The target is a DUF2059 domain-containing protein from Vibrio, or possibly one domain of it: MKRLKIASMAVALSVASMAHAELMTQDQLNSLFQDASTSPAALVEKFSQYPAADNLVPFLKETAKQRNEILPQVITHAFIKYPEHIDLIVQTARELGLSNQDITIAAIEAGIDPTIIAEATAAGIEAVAETPVPNAPTKKDPISAN

The starting design was a 72-residue minibinder: QDEFEEILDALEEILRELGPEDDKAAWRAYYYARYYLDNGGDSPRGRRYIAHLISILIILIDRAIERRRRRQ

This is the structural model for those sequences.
Amino acid sequence: MKRLKIASMAVALSVASMAHAELMTQDQLNSLFQDASTSPAALVEKFSQYPAADNLVPFLKETAKQRNEILPQVITHAFIKYPEHIDLIVQTARELGLSNQDITIAAIEAGIDPTIIAEATAAGIEAVAETPVPNAPTKKDPISAN
Amino acid sequence: QDEFEEILDALEEILRELGPEDDKAAWRAYYYARYYLDNGGDSPRGRRYIAHLISILIILIDRAIERRRRRQ
């Protein structure tokens, strides 16, 4: 009578294994870039079928390699899709050669409060920790929450 | 009047002349700069950050004007 417990454990182990083992192959990365007319938004949406925690950095690096001209726009859409990975996206964008200004612009275009990324982009701008920037009384979007 | 407030007032007038499809990010930068002016604009760190946002706002306005010109 332990068949149900064993099946539950097997399902849980399978899910954990899939999460650890889902790094994209180079062929899978290349397939995202086969159509050079794919918009930055559509490219991120196609990428979203893969686990972001393991693949977001390889994806952004491949974007820089194959379609560097759209990298700022891909960063904007990565911010929109993966707000839980903002620090990783900022760090990767800097490593790929985007200026702190370009990254801050991409964040503003994504609707992210730019103070959230200020520490990660602050090569010449200190974090706003001394300024008591409230947890945005306007829900992190001062444009009337439109 | 605070110098940043004068600058932001002038940039707001320019934003009002742009089409809504070209100026959404610029309006966000404007409202962030205005917000931080009202909520920390007295400290040296706050003022450096506001200046940074104003520089970004100017870039975004310039891009919006260029996009509008290219559609003609």
């Amino acid at each position: 009578m332990k068949r149900l417990k064993i099946a539950s454990m097997a399902v849980a182990l399978s899910v954990a294994s899939m999460a650890h083992a889902e790094l994209m192959t180079q062929d899978q990365l290349n397939s995202l870039f086969q159509d050079a007319s794919t918009s930055p938004a559509a490219l991120v949406e196609k990428f979203s079928q893969y686990p972001a925690a393991d693949n977001l950095v390889p994806f952004l690096k491949e974007t820089a390699k194959q379609r560097n001209e759209i990298l700022p726009q891909v960063i904007t859409h990565a911010f929109i899709k993966y707000p839980e990975h903002i620090d990783l996206i900022v760090q990767t964008a800097r490593e790929l050669g985007l200026s702190n200004q370009d990254i801050t612009i991409a964040a503003i275009e994504a609707g992210i409060d730019p103070t959230i990324i200020a520490e990660a982009t602050a090569a010449g701008i200190e974090a706003v920790a001394e300024t008591p920037v409230p947890n945005a009384p306007t829900k992190k979007d001062p444009i009337s929450a439109n | 009047q605070d110098e940043f407030e004068e600058i932001l007032d002038a940039l707001e007038e320019i934003l009002r002349e742009l089409g809504p499809e070209d100026d959404k990010a610029a309006w966000r930068a404007y409202y962030y700069a205005r917000y931080y002016l009202d909520n920390g604009g007295d400290s040296p760190r706050g003022r450096r950050y506001i200046a940074h946002l104003i520089s970004i706002l100017i870039i975004l306005i310039d891009r919006a004007i260029e996009r509008r010109r290219r559609r003609q």

The site was a mostly helical stretch of the target, running roughly from N100 to I125. It mixed hydrophobic residues (I105, I108, P114) with polar and acidic ones (Q101, T104, E109, D113), and the binder faced it with its second and third helices. Below, residues numbered 100 and above are the target's, and lower numbers are the binder's. All structures and binding outcomes here were computed, and none was measured.

The first step combined Y32F, R45K and H52Y, and was predicted to be tolerated, with no real change. F32 stayed against D113 and P114 but lacked the hydroxyl that had bonded to the D113 backbone, and K45 gave up the salt bridge to E130. Meanwhile Y52 formed hydrogen bonds to T104 and the backbone of N100 and Q101. Gains and losses may have cancelled. The starting sequence remained the working design, the base for the next swaps.

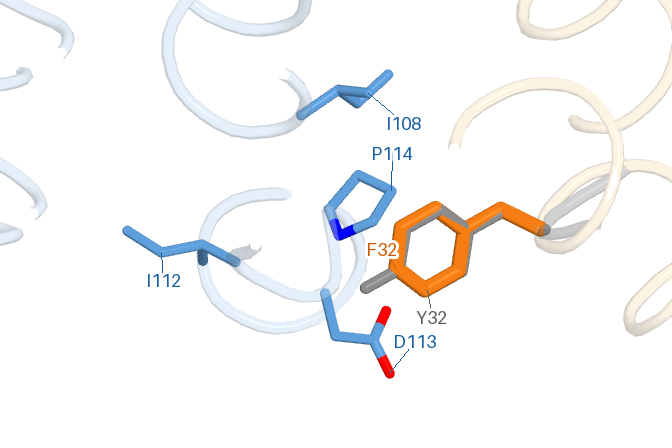
Y32F beside target I112, D113 and P114, with the old side chain gray, the new one orange and the target's residues blue. Each close-up shows one of several predicted models, with close polar atoms joined by dashes; the discussion ignores those that don't recur across predictions.

H52F, in helix 3, brought a predicted gain. The histidine had only grazed T104, whereas phenylalanine rested against both Q101 and T104, and a shift in the binder's position brought I56 onto Q101 too. A larger, nonpolar ring probably covered this face of the target helix better, even without hydrogen bonds. F52 joined the working design.

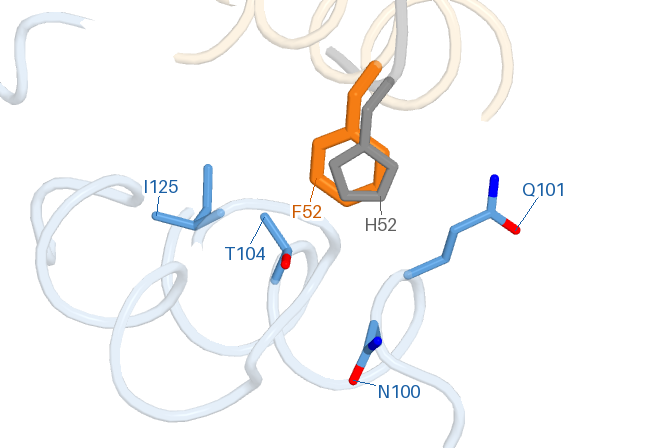
H52F with target N100, Q101, T104 and I125.

R45E, also in helix 3, was predicted to be advantageous. By this point R45 lay against V128 and T131, while the glutamate that replaced it merely brushed A127. The contacts do not explain why reversing the charge helped. E45 was carried forward.

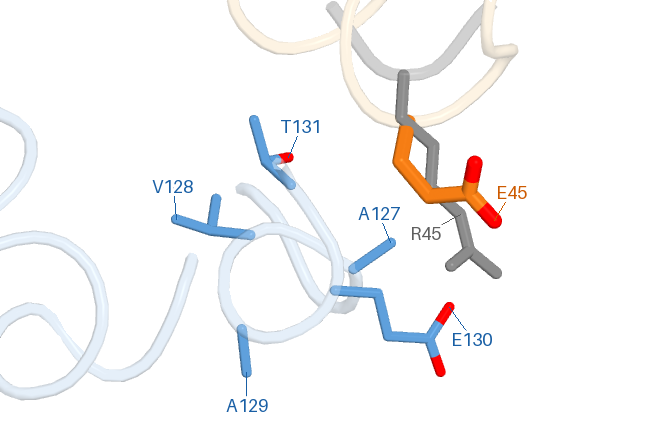
R45E beside the target stretch from A127 to T131.

Together, R28P, E45L and I59L produced a large predicted loss. In helix 2, R28 had donated hydrogen bonds to the backbone of I108 and E109. Proline kept only the packing against I108, and it also tends to disrupt helices. L45 found T115 and A118, but L59 sat loosely, Y49 left T115, and the binder's D23 ended up near the similarly charged E109. The proline is a plausible culprit, though it was not tested alone. None of these swaps was kept.

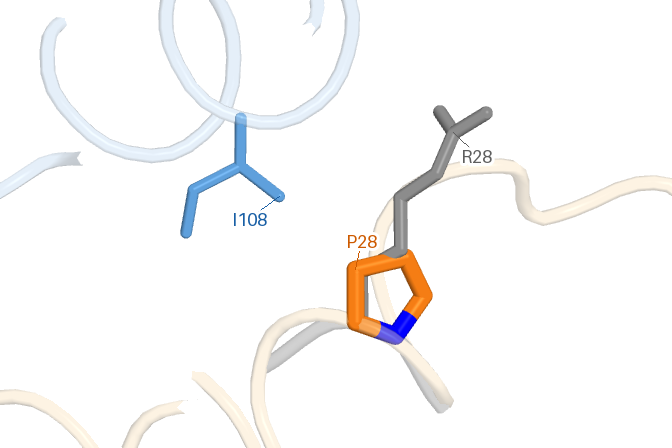
R28P next to target I108.

Y35W, in helix 2, was predicted to be damaging and was dropped. The tyrosine had made glancing contact with P134, and tryptophan found no lasting partner. The bigger ring evidently added nothing at the interface, but so small a change in contacts hardly accounts for the loss.

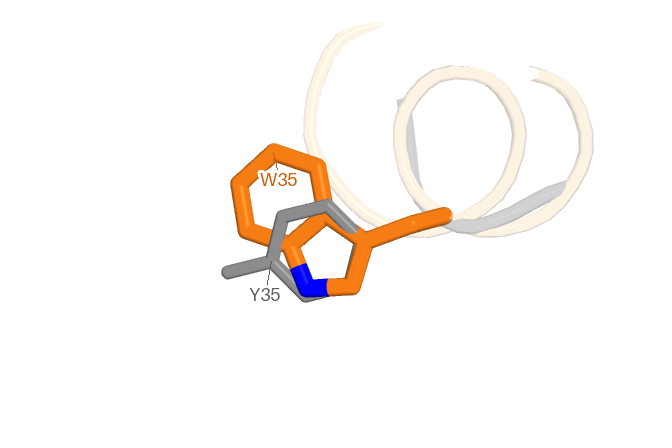
Y35W, with no target residue near enough to be drawn.

The next swap, Y31R, also gave a predicted loss and was set aside. This helix 2 tyrosine had no stable contact with the target in the working design, and arginine made none either. The binder moved on the target, but no direct contact explains the result.

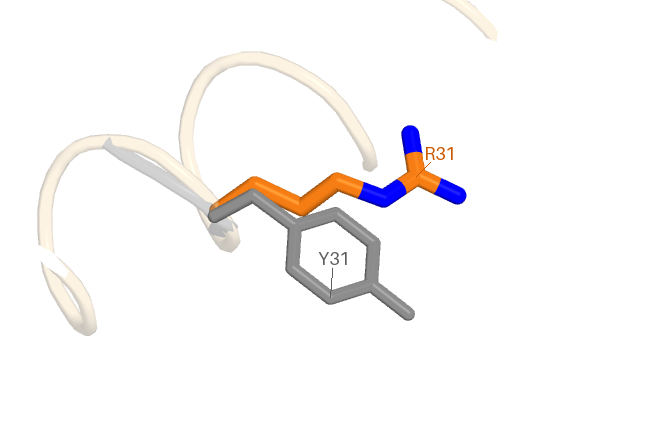
Y31R, with no target residue in drawing range.

Y35R, G40H and S55E came as a set and yielded a predicted gain. R35 formed a salt bridge with D113, an acidic residue in a target loop. In helix 3, the longer E55 hydrogen-bonded to Q101, which serine had scarcely reached, while H40 made no persistent contact. As the binder resettled, Y32 gained packing against I108, and Y36 lost its hydrogen bonds to D113 and T115, as did Y49 its bond to the T115 backbone. The new pairings may have outweighed those losses, but no single swap can claim the gain. All three entered the working design.

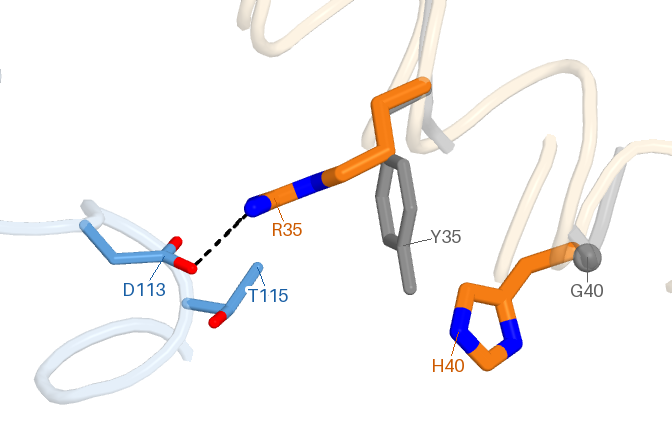
Y35R and G40H, shown with target D113 and T115.

R48K was predicted to be tolerated, making little difference either way. In helix 3, arginine had skimmed I125 and P132, and lysine settled against I125. The swap preserved the positive charge and a long, flexible side chain, which may be why it mattered so little. The working design kept R48.

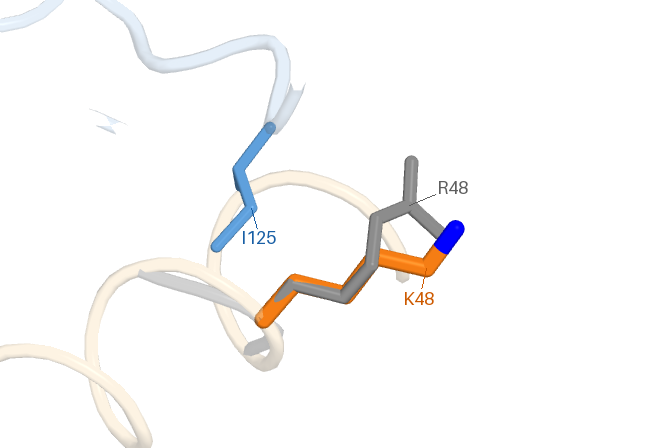
R48K alongside target I125.

The combination of D2I, R28E and Y32I was predicted to be severely damaging. Position 2, in a loop, engaged the target neither before nor after. Glutamate at 28 could not donate hydrogen bonds to backbone carbonyls as arginine had, and it retained only a faint touch on I108. I32 held on to P114 but lost the tyrosine's reach to I108 and D113. Helix 2 thus seems to have loosened at both positions, and the set was discarded.

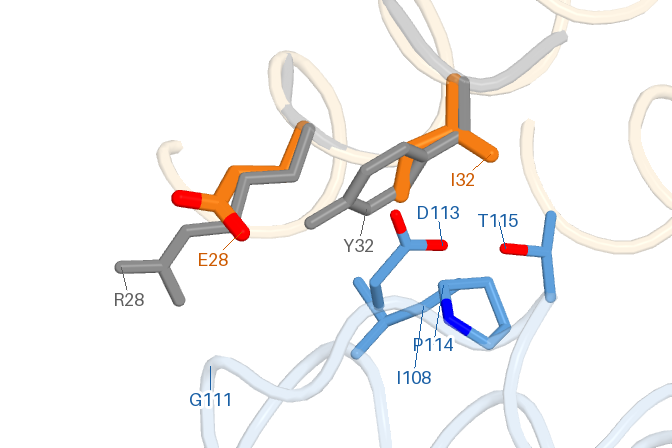
Y32I and R28E facing target I108, G111, D113 and P114.

With I59V, the prediction was essentially unchanged. The isoleucine in helix 3 had been only lightly in touch with Q101 and I105. After a shift in pose, the smaller valine packed against I105, and Y49 reached I125. Either branched hydrophobic side chain appeared adequate here, and I59 stayed.

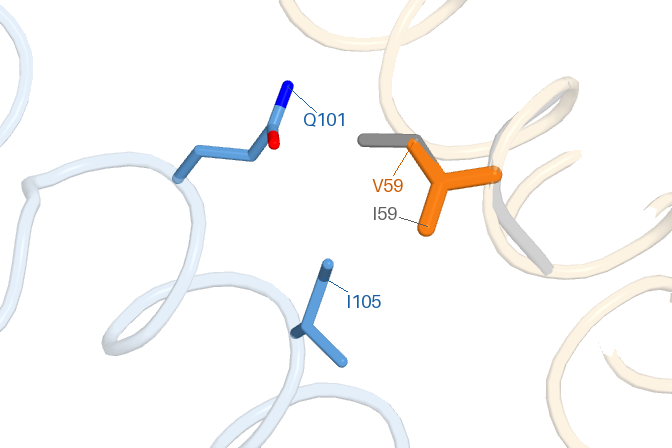
I59V near target Q101 and I105.

D2N, Y49F and I56T led to a large predicted loss. Position 2 again made no lasting contact. Without its hydroxyl, residue 49 lost a hydrogen bond to the P114 backbone, and it kept its contact with A118 but not A122. T56 gained a hydrogen bond to Q101 but packed only against I105, where isoleucine had spanned Q101, T104 and I105. Either helix 3 swap could have been costly, and the new bond apparently did not compensate. The working design stood.

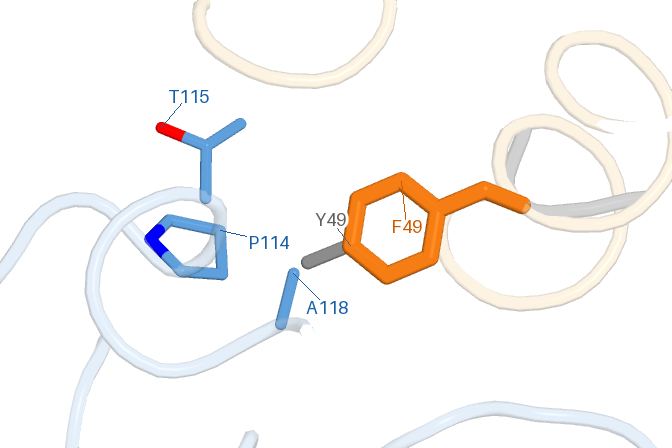
Y49F with target P114, T115 and A118.

Another step joined E45D, Y49E and E55W, all in helix 3, and was predicted to be strongly damaging. Neither acid at 45 held on to the target, and W55 preserved a hydrogen bond to Q101. The clearest change was at 49, where glutamate traded the tyrosine's contacts with P114, A118 and A122 for packing against T121. Elsewhere, F52 came off N100, L53 off P114 and I56 off T104. A charge probably suits that proline and alanine surface poorly, although the other swaps may share the blame. All were dropped.

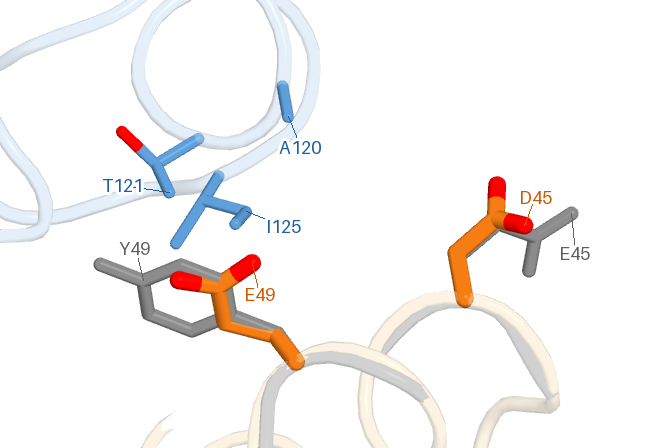
Y49E and E45D, shown with target A120, T121 and I125.

R28V, R35Y and R47Y gave a steep predicted loss and were not kept. Valine still touched I108, but its hydrocarbon side chain could not replace arginine's bonds to the target backbone. Returning to tyrosine at 35 removed the D113 salt bridge, while position 47 stayed out of the interface. Y36 recovered its bond to T115, and Y32 slipped off I108. Losing the polar contacts of R28 and R35 together is the likeliest explanation.

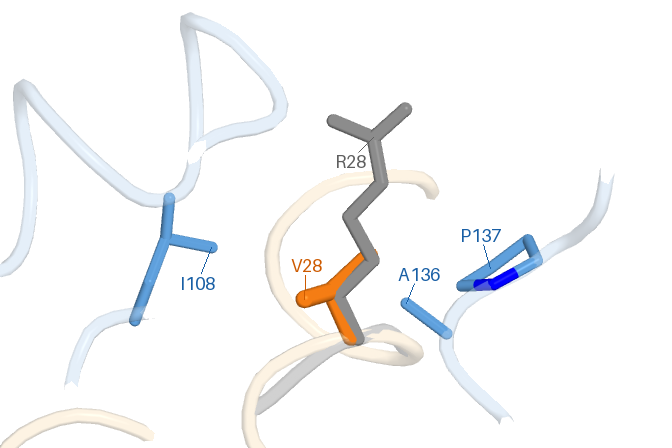
R28V with target I108, A136 and P137.

On its own, R35L was predicted to be damaging. Leucine could not pair with D113 and found no other stable contact, and Y32 again parted from I108. This swap isolated position 35, supporting the idea that a positive charge within reach of D113 was useful. The arginine stayed.

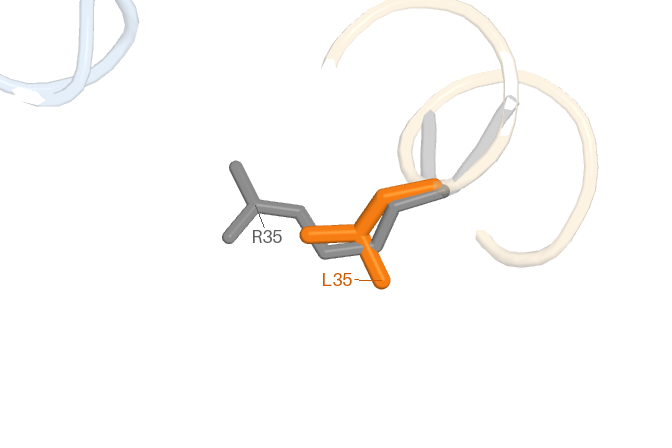
R35L, with no target residue close enough to appear.

Y32W also came out as a predicted loss. Tyrosine had stretched across I108, D113 and P114, whereas tryptophan, in a shifted pose, no longer packed against I108. The shape of the ring seemed to matter more than added bulk, and the working design retained Y32.

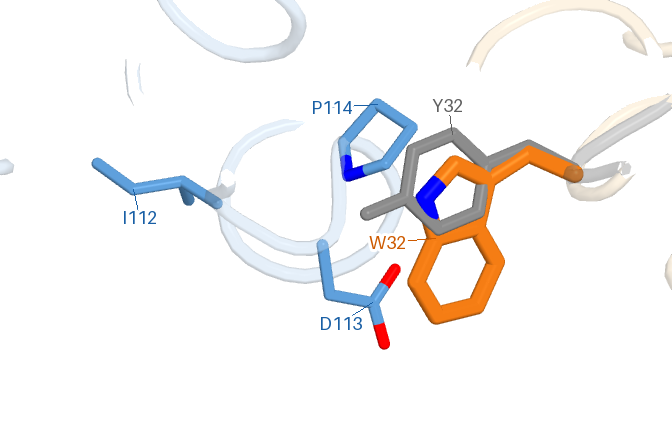
Y32W against target I112, D113 and P114.

R47M, F52I and I56T were together predicted to be highly damaging. This variant could not be placed reliably on the target, so its contacts are unknown. Beforehand, R47 had no regular partner, while F52 and I56 between them covered N100, Q101, T104 and I105. Shrinking both may have undermined that patch, but this is a tentative reading. The swaps were discarded.

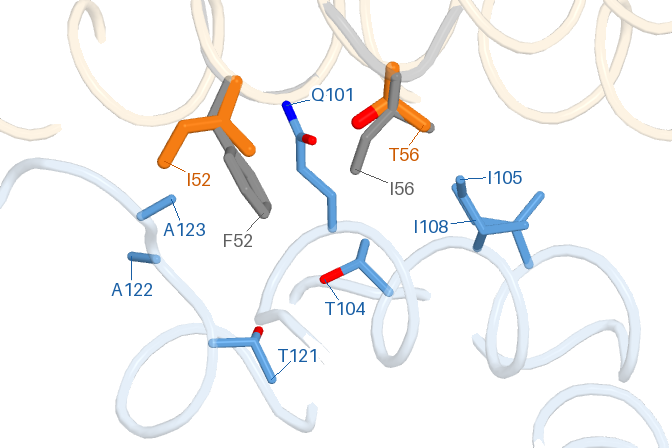
I56T and F52I laid onto the earlier design's pose, near target Q101, T104, I105 and I108.

The best design overall carried Y35R, G40H, R45E, H52F and S55E, a large predicted gain over the start, and its interface was modelled with confidence. Its sequence was: QDEFEEILDALEEILRELGPEDDKAAWRAYYYARRYLDNHGDSPEGRRYIAFLIEILIILIDRAIERRRRRQ

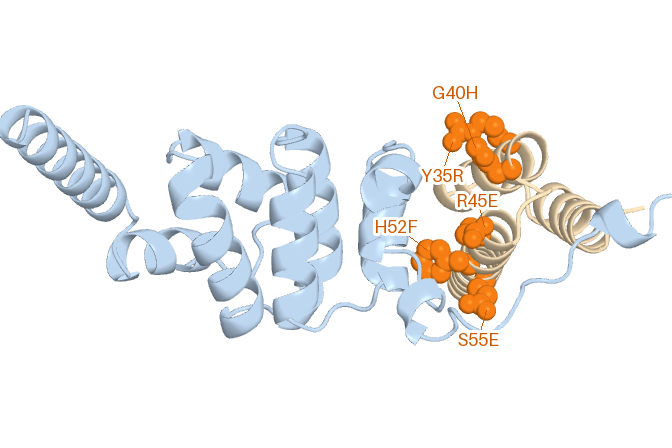
The final complex, with the target pale blue, the binder pale orange and the side chains that differ from the start as orange spheres.

For this target, the predictions favor a helix 2 that offers arginine at 28 to the backbone of I108 and E109, arginine at 35 to the charge of D113, and tyrosine at 32 across I108, D113 and P114. Small alanines at 25 and 29 fit against E109 and I108, and Y36 rests on T115. On helix 3, they favor phenylalanine at 52 and isoleucine at 56 over the surface around Q101 and T104. Tyrosine at 49 bonds to the P114 backbone while covering A118 and A122, L53 meets P114, and E55 supplies a hydrogen bond to Q101.

Single swaps back the preferences at 32, 35 and 52, along with an unexplained preference for glutamate over arginine at 45. The evidence at 28, 49, 55 and 56 comes from combined swaps and is less certain. Conservative changes at 48 and 59 are predicted to be tolerated. The predictions argue against tryptophan at 32 or 35, leucine at 35 and arginine at 31, and more tentatively against giving up R28 or Y49 or putting a smaller, polar side chain at 56.